# A nanobody against a Paenibacillus peptidase

The surface this nanobody covers on a peptidase from Paenibacillus sp. Soil787 runs from the N-terminal loop, across a neighboring strand, to helices bearing aromatic and charged side chains. All structures and binding effects here are computed, not measured.

Target sequence: MDYIDITSENPQILYDYPIVCIFGGDPFYLLDEIKKAKVDDILIDIKERGGSIVMGHSSGAAVLGKTIIHANILHPEWNNIGLADFDAIGIIQEIILPHHNRYHGREQTLVDLEMKENIKLTRIEDGHYLVI

Starting nanobody: QVQLQESGGGLVQAGGSLRLSCAASGRTLSIDTMGWFRQAPGKEREFVATVDWLDGSTVYADFVKGRFTLSRDNAKNMVYLQMNSLKPEDTAVYYCGATLQSISVSGSGAPYYWGQGTQVTVSS

A model of the two together, with the target as the first chain:
Amino acid sequence: MDYIDITSENPQILYDYPIVCIFGGDPFYLLDEIKKAKVDDILIDIKERGGSIVMGHSSGAAVLGKTIIHANILHPEWNNIGLADFDAIGIIQEIILPHHNRYHGREQTLVDLEMKENIKLTRIEDGHYLVI
Amino acid sequence: QVQLQESGGGLVQAGGSLRLSCAASGRTLSIDTMGWFRQAPGKEREFVATVDWLDGSTVYADFVKGRFTLSRDNAKNMVYLQMNSLKPEDTAVYYCGATLQSISVSGSGAPYYWGQGTQVTVSS
Repeated sequence: MDYIDITSENPQILYDYPIVCIFGGDPFYLLDEIKKAKVDDILIDIKERGGSIVMGHSSGAAVLGKTIIHANILHPEWNNIGLADFDAIGIIQEIILPHHNRYHGREQTLVDLEMKENIKLTRIEDGHYLVI
Repeated sequence: QVQLQESGGGLVQAGGSLRLSCAASGRTLSIDTMGWFRQAPGKEREFVATVDWLDGSTVYADFVKGRFTLSRDNAKNMVYLQMNSLKPEDTAVYYCGATLQSISVSGSGAPYYWGQGTQVTVSS
């Protein structure tokens, strides 16, 4: 098995694998599905017990952090499902901004967001994964 | 699951143009990337162009060299490939491909879902 569909498969099988990597597009839809399936609880437990690597790419990296509130502030039009609770998985206590290179010419917008919200964004470039 | 339906292929003379279309249906909220690959007889499928479904960022293969333009219509779940200045070496079956959000347990990248393909033939 190379992939798991958490909407239809038992997420308990994630305990059996040495590497688990989250790929995603829409961070709001992805986070909502993860929490409904309680995959967040499993990933935290996997991290706490050790012996496995948890990774995330793109929105999959963002949802591993503390919150995705920054995604809603920067891109409210992406929130098609109307997600209201932006608390993320929280395996890592950082706030993850993937695709930082795509904000070329807009770094001041990110700095203003950090100041206004009193947060610090951990910036990740295209092609890089969050590894925990 | 997502289903992909290509259209717009055909026969064209060298230097001509074609526009390919791909419609997505099914679990379209899960789409991460969408785009085009091609496969000539006896060759491996090769990347042509993709778009990030959320922010619209595009990536093109080097051989495109400005001749092809990828565009999208998120409201209709469509991508388009405008192919200009076509050459005989562009002759191939063109496949629409998409990745969805997923959890990988193998160390592999996200899986691709494929359309049936549409033939593009460029005569000299």

Numbering runs sequentially along each chain, not by an antibody scheme. The binder's CDR3 forms backbone hydrogen bonds with target Asp2, Ile4, Cys21 and Phe23. CDR1 reaches target Asp5 and Tyr29, and CDR2 meets target Trp78 and Arg102. Each mutant is made from, and compared with, the parent sequence, meaning the best design so far.

## CDR3 and its neighbors along the target's N-terminus

The first swap is Ser108Ala, at a CDR3 serine that only grazes target Tyr3 and Phe23. Its predicted effect is favorable for binding, and the mutant becomes the parent sequence. Ala108 rests against target Asp2 and Tyr3, where a methyl probably settles more easily than a hydroxyl that needs a partner.

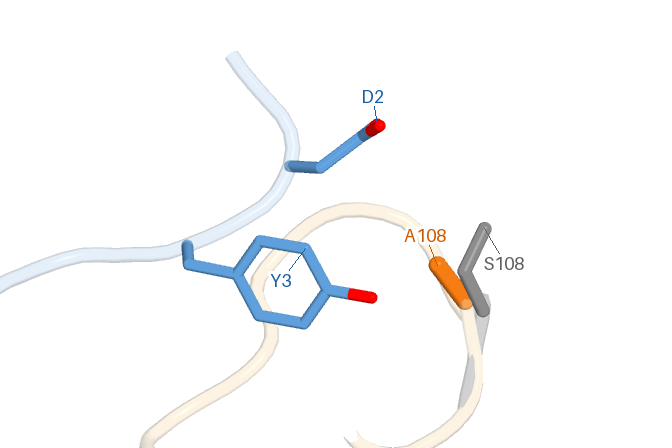
Ser108Ala beside target Asp2 and Tyr3, with the old side chain gray, the new one orange and target residues blue. Each close-up shows one of several predicted models, with close polar atoms joined by dashes; the text counts only contacts that most of the models share.

Ser102Thr and Pro111Tyr change a residue that pairs backbones with target Phe23 and one that lies against target Tyr3. The variant is predicted to be strongly affinity-reducing. The complex cannot be modelled reliably; losing proline's rigidity may unsettle CDR3, but this mutant does not separate the swaps.

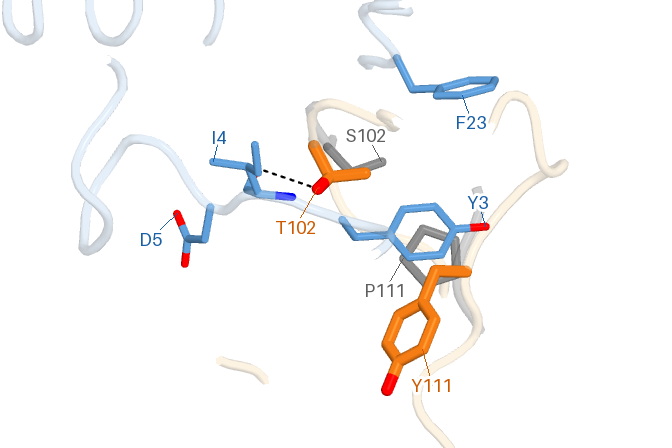
Ser102Thr and Pro111Tyr near target Tyr3, Ile4, Asp5 and Phe23.

Next come Ser57Gly, Thr99Glu and Ala108Ser. Ser57 touches target Arg102, Thr99 has no lasting contact, and Ala108 meets target Asp2 and Tyr3. The modelled binder probably holds the target less tightly. Gly57 loses its contact, Glu99 finds none, and Ser108 only brushes the surface, consistent with the earlier preference for alanine.

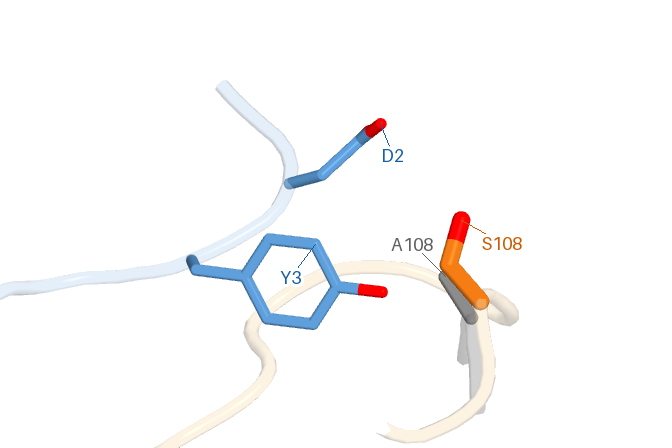
Ala108Ser beside target Asp2 and Tyr3.

Ser102Asn and Ala110Leu alter two residues that meet target Phe23, through the backbone and by packing respectively. The model expects diminished binding. Both contacts survive and Asn102 adds target Tyr3, but binder Arg27 and Gln101 let go of target Glu33, with Arg27 turning to target Asp5. The added bulk may shift the binder.

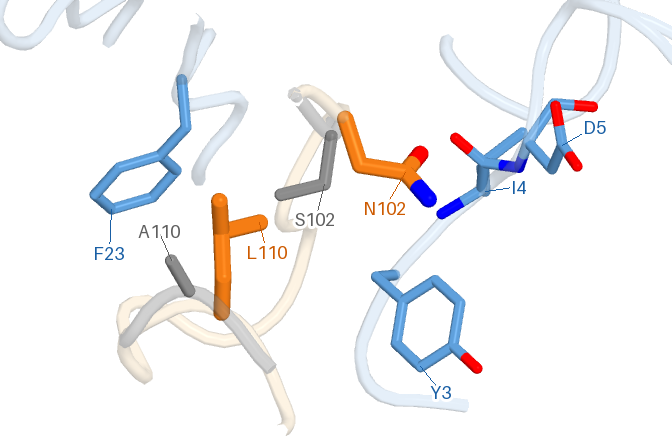
Ser102Asn and Ala110Leu near target Tyr3, Ile4, Asp5 and Phe23.

## CDR2 and the target's Trp78–Arg102 patch

Leu54Met changes a residue that nestles against target Gly25, Asp26 and Trp78, and Gly109Asp one whose backbone bonds to target Tyr3. The computed effect is favorable, and both swaps enter the parent sequence. These contacts persist, and binder Arg27 gains a salt bridge to target Asp5. Flexible methionine may fit the patch better, though either swap could be responsible.

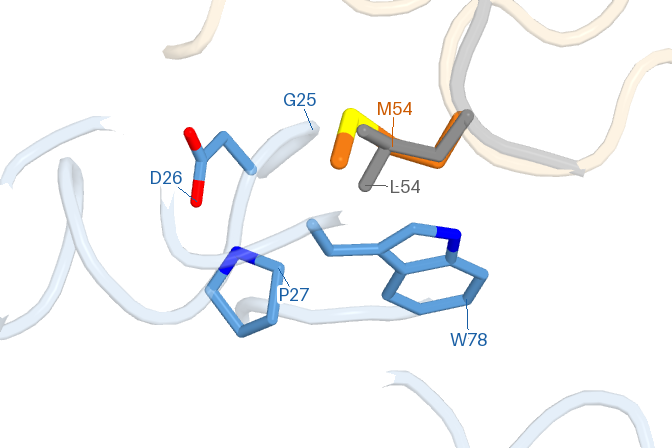
Leu54Met among target Gly25, Asp26, Pro27 and Trp78.

Arg27Met and Asp55Asn neutralize two binder charges: Arg27 pairs with target Asp5 and Glu33, and Asp55 with target Arg102. The prediction is a sharply affinity-reducing change. Met27 has no stable contact, while Asn55 keeps its packing but offers target Arg102 a hydrogen bond in place of a salt bridge. Lost charge pairing is the likely cost.

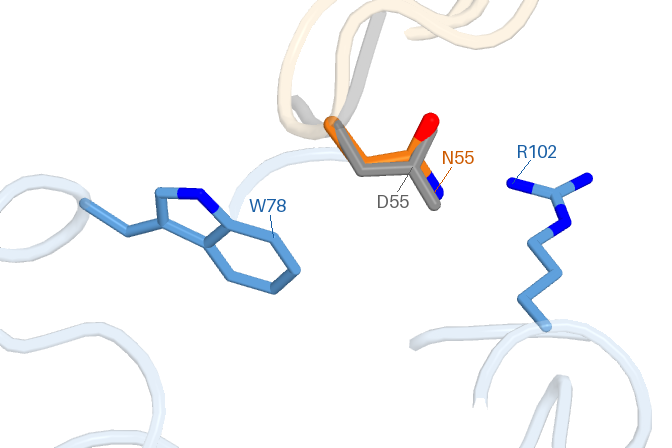
Asp55Asn beside target Trp78 and Arg102.

Leu29Arg, Met54Leu and Ala110Arg replace side chains lying on target Tyr29, the Trp78 patch and Phe23, respectively. In the model, they probably leave binding much weaker. The arginines keep those aromatic neighbors, while Leu54 loses target Gly25 and the backbone bond to target Trp78. Putting charges into nonpolar contacts plausibly adds to the penalty.

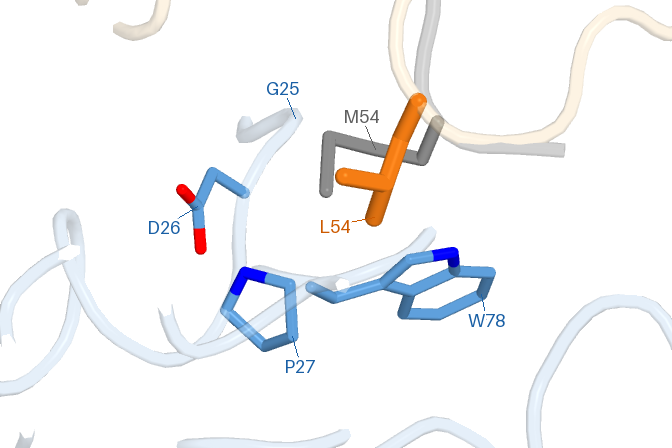
Met54Leu among target Gly25, Asp26, Pro27 and Trp78.

Ser57Arg alone enlarges the serine that touches target Arg102. Given this swap, the model expects poorer binding. Arg57 forms a salt bridge with target Asp126 but sits close to the positive charge of target Arg102, and repulsion apparently outweighs the new pair.

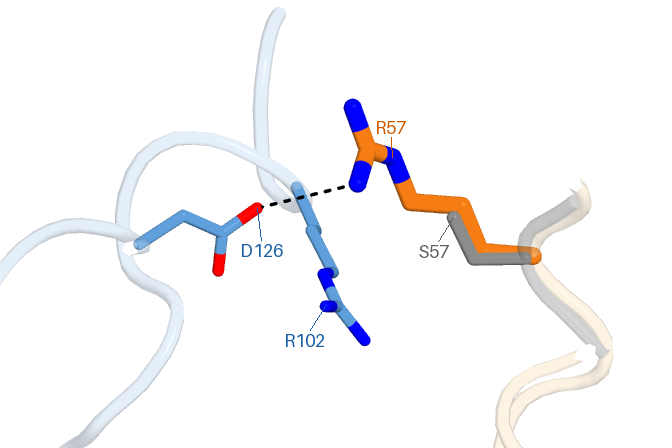
Ser57Arg with target Arg102 and Asp126.

## The target's Tyr3, Phe23 and Tyr29 rings

Ser102Met, Gly107Val and Pro111Tyr fall in CDR3, where Ser102 bonds to target Phe23, Gly107 skims target Ile19 and Pro111 leans on target Tyr3. The predicted effect is strongly unfavorable. No dependable binding geometry emerges. Pro111Tyr is shared with the earlier mutant that behaved this way, although the other swaps could also distort the loop.

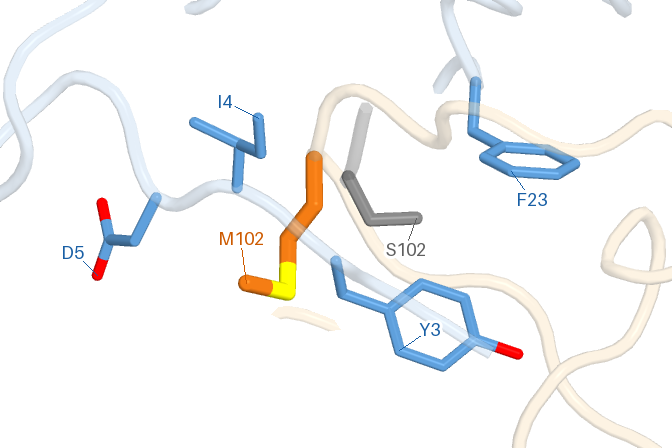
Ser102Met near target Tyr3, Ile4, Asp5 and Phe23.

Met54Gln and Pro111Val change residues resting on target Trp78 and Tyr3, respectively. This variant is computed to be heavily affinity-reducing. Both keep their contacts, but binder Ala108 moves from target Tyr3 to Tyr129, and binder Ser106 and Asp109 lose hydrogen bonds to target Asp2 and Tyr3. The loop may rearrange without its proline.

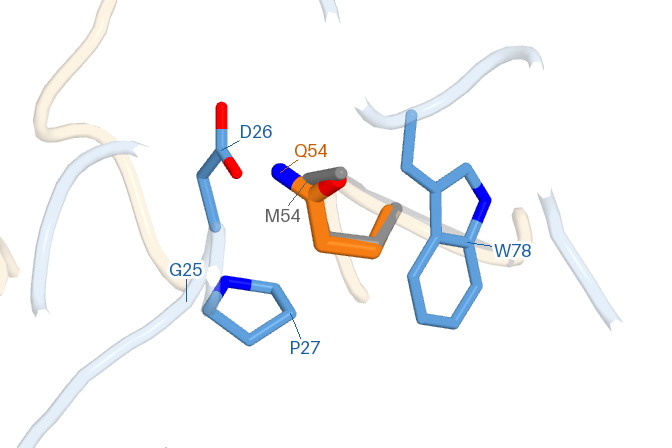
Met54Gln among target Gly25, Asp26, Pro27 and Trp78.

Met54Leu returns, now with Ser104Ile. Met54 lies on the target's Trp78 patch, while Ser104 touches target Tyr3 and Phe23 and pairs backbones with target Cys21. The modelled binder probably grips far less tightly. Leu54 trades target Gly25 for Pro27, and Ile104 keeps serine's contacts, yet binder Ala108 and Asp109 lose hold of target Tyr3. A branched side chain between the rings may push the loop outward.

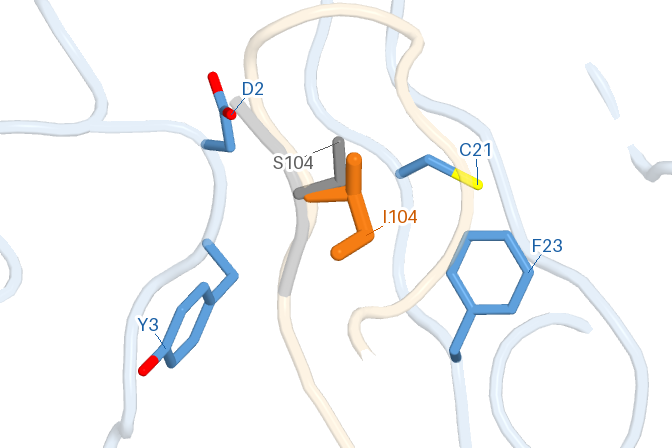
Ser104Ile with target Asp2, Tyr3, Cys21 and Phe23.

Ser30Thr, Ser102Thr and Ala108Leu arrive together. Ser30 just reaches target Tyr29, Ser102 bonds to target Phe23, and Ala108 sits on target Asp2 and Tyr3. The model expects improved binding, and all three join the parent sequence. Thr30 now packs against target Tyr29 and Thr102 against target Phe23, while Leu108 makes only glancing contact. The added threonine methyls are a plausible, unisolated source of the gain, and Thr102 is evidently tolerated in this setting.

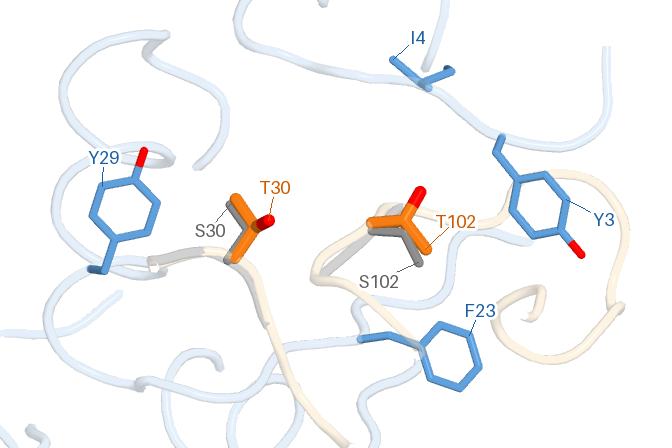
Ser102Thr and Ser30Thr with target Tyr3, Ile4, Phe23 and Tyr29.

## The target's acidic rim and the flanks of CDR3

Arg27Trp replaces the partner of target Asp5 and Glu33, and Leu108Val shortens a side chain that skims target Asp2, Tyr3 and Phe23. The computed effect is strongly unfavorable. Trp27 finds no lasting contact, binder Gln101 loses its bond to target Glu33, and Val108 moves to target Met55 and Tyr129. As with Arg27Met, the missing salt bridges are a likely cause.

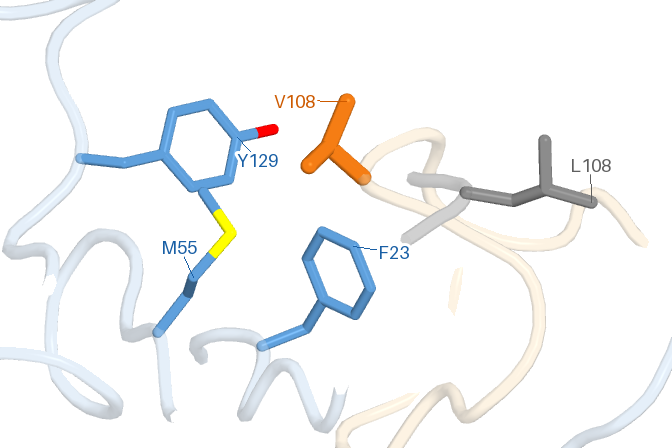
Leu108Val with target Phe23, Met55 and Tyr129, the old binder laid onto the new pose.

Pro111Trp alone replaces the proline on target Tyr3. It is predicted to be a severely affinity-reducing change. Trp111 still packs there and adds a backbone hydrogen bond, but binder Arg27 and Gln101 release target Glu33, and binder Val105 leaves target Met1. With the tyrosine and valine mutants, this suggests that proline holds a loop shape on which distant contacts depend.

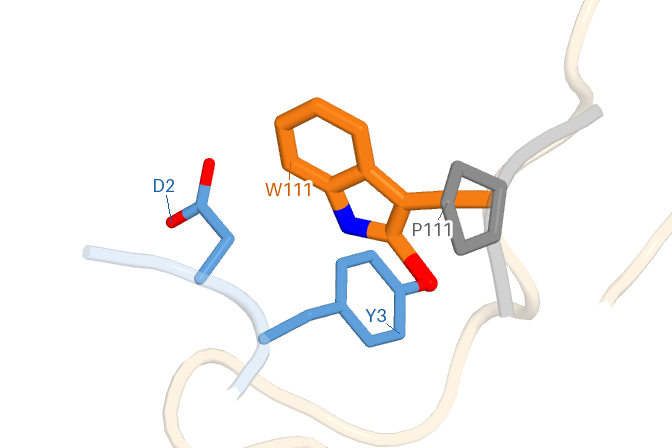
Pro111Trp beside target Asp2 and Tyr3.

## CDR3's paired backbone and the target's nonpolar side chains

Asp52Leu, Thr102Ile and Val105Phe come next. Asp52 forms a salt bridge with target Arg102, Thr102 lies on target Phe23, and Val105 tucks against target Met1, Asp2, Ile4 and Tyr17. Predicted binding is probably much looser. The binder's placement is too uncertain to read contacts, so a lost charge pair and crowding remain conjectures.

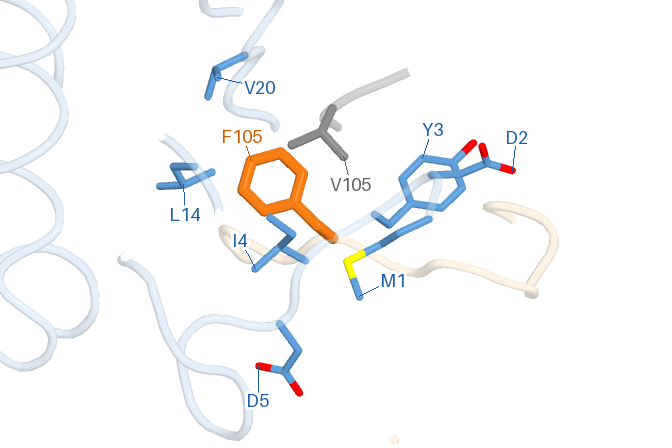
Val105Phe laid onto the earlier design's pose, among target Met1, Asp2, Tyr3, Ile4, Asp5, Leu14 and Val20.

Met54Ile alters the contact with the target's Trp78 patch, and Ile103Leu a residue that pairs backbones with target Ile4 and touches target Ile6. The model expects diminished binding. Ile54 keeps its contacts and Leu103 adds target Leu14 and Ile22, although binder Val105 loses target Met1. These contacts do not clearly explain the decline.

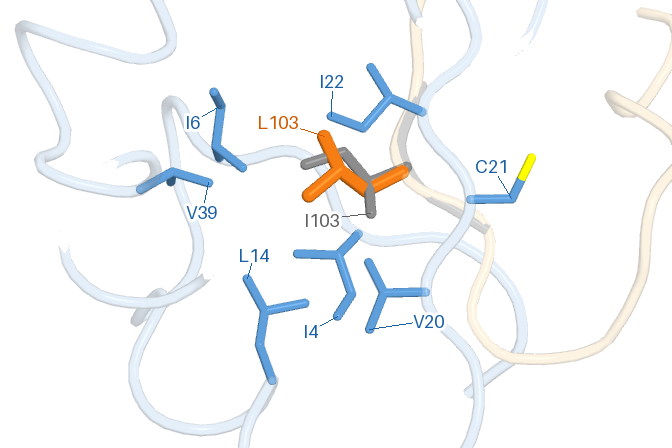
Ile103Leu among target Ile4, Ile6, Leu14, Val20, Cys21, Ile22 and Val39.

Thr102Asn alone changes the residue that bonds to and packs on target Phe23. The predicted effect is unfavorable. Asn102 keeps both interactions, so its more polar amide may simply suit the aromatic ring less well than threonine's methyl.

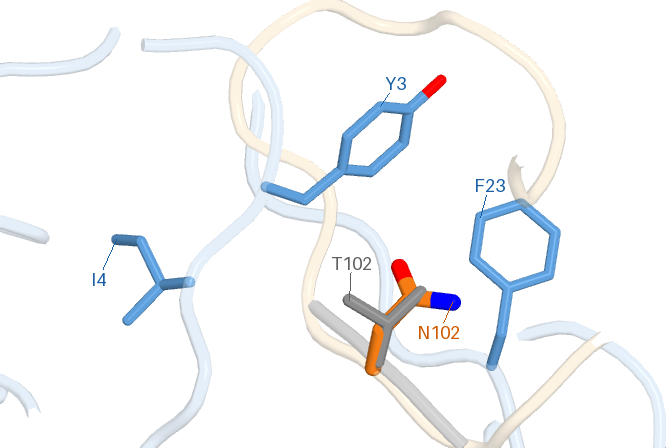
Thr102Asn near target Tyr3, Ile4 and Phe23.

## The whole interface

The best design carries Ser30Thr, Leu54Met, Ser102Thr, Ser108Leu and Gly109Asp. It is predicted to bind far better than the starting nanobody, with a confidently modelled interface.

Final nanobody: QVQLQESGGGLVQAGGSLRLSCAASGRTLTIDTMGWFRQAPGKEREFVATVDWMDGSTVYADFVKGRFTLSRDNAKNMVYLQMNSLKPEDTAVYYCGATLQTISVSGLDAPYYWGQGTQVTVSS

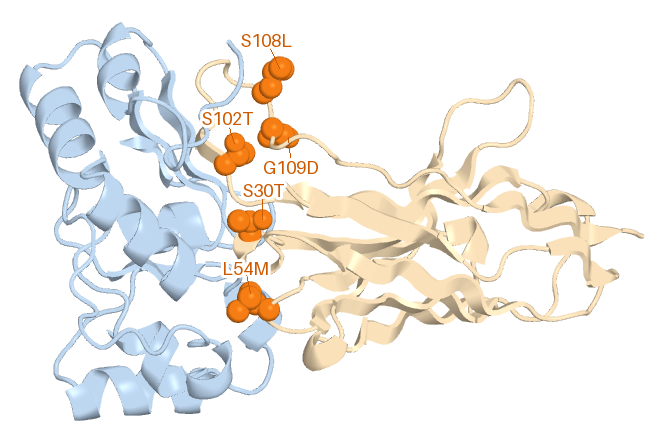
The final complex, with the target pale blue, the binder pale orange and side chains that differ from the start as orange spheres.

The predictions favor a CDR3 whose residues 102–105 pair backbones with target Phe23, Ile4, Cys21 and Asp2, using compact side chains: Thr102, Ile103, Ser104 and Val105. Binder Pro111 belongs against target Tyr3, with a small Ala110 on target Phe23. At binder position 108, alanine is preferred to serine, and leucine is carried without being tested alone.

Around that core, the predictions favor complementary charges: binder Arg27 for target Asp5 and Glu33, and binder Asp52 and Asp55 for target Arg102. Binder Gln101 adds a hydrogen bond to target Glu33, Leu29 and Thr30 cover target Tyr29, and Met54 supplies flexible packing on target Trp78. Much of this rests on combined swaps.

The clearest things to avoid, each tested alone, are a bulky replacement for binder Pro111, a positive charge beside target Arg102, and asparagine in place of binder Thr102. Mutants that remove the salt bridges or enlarge binder residues 104 and 105 are also predicted to fare poorly.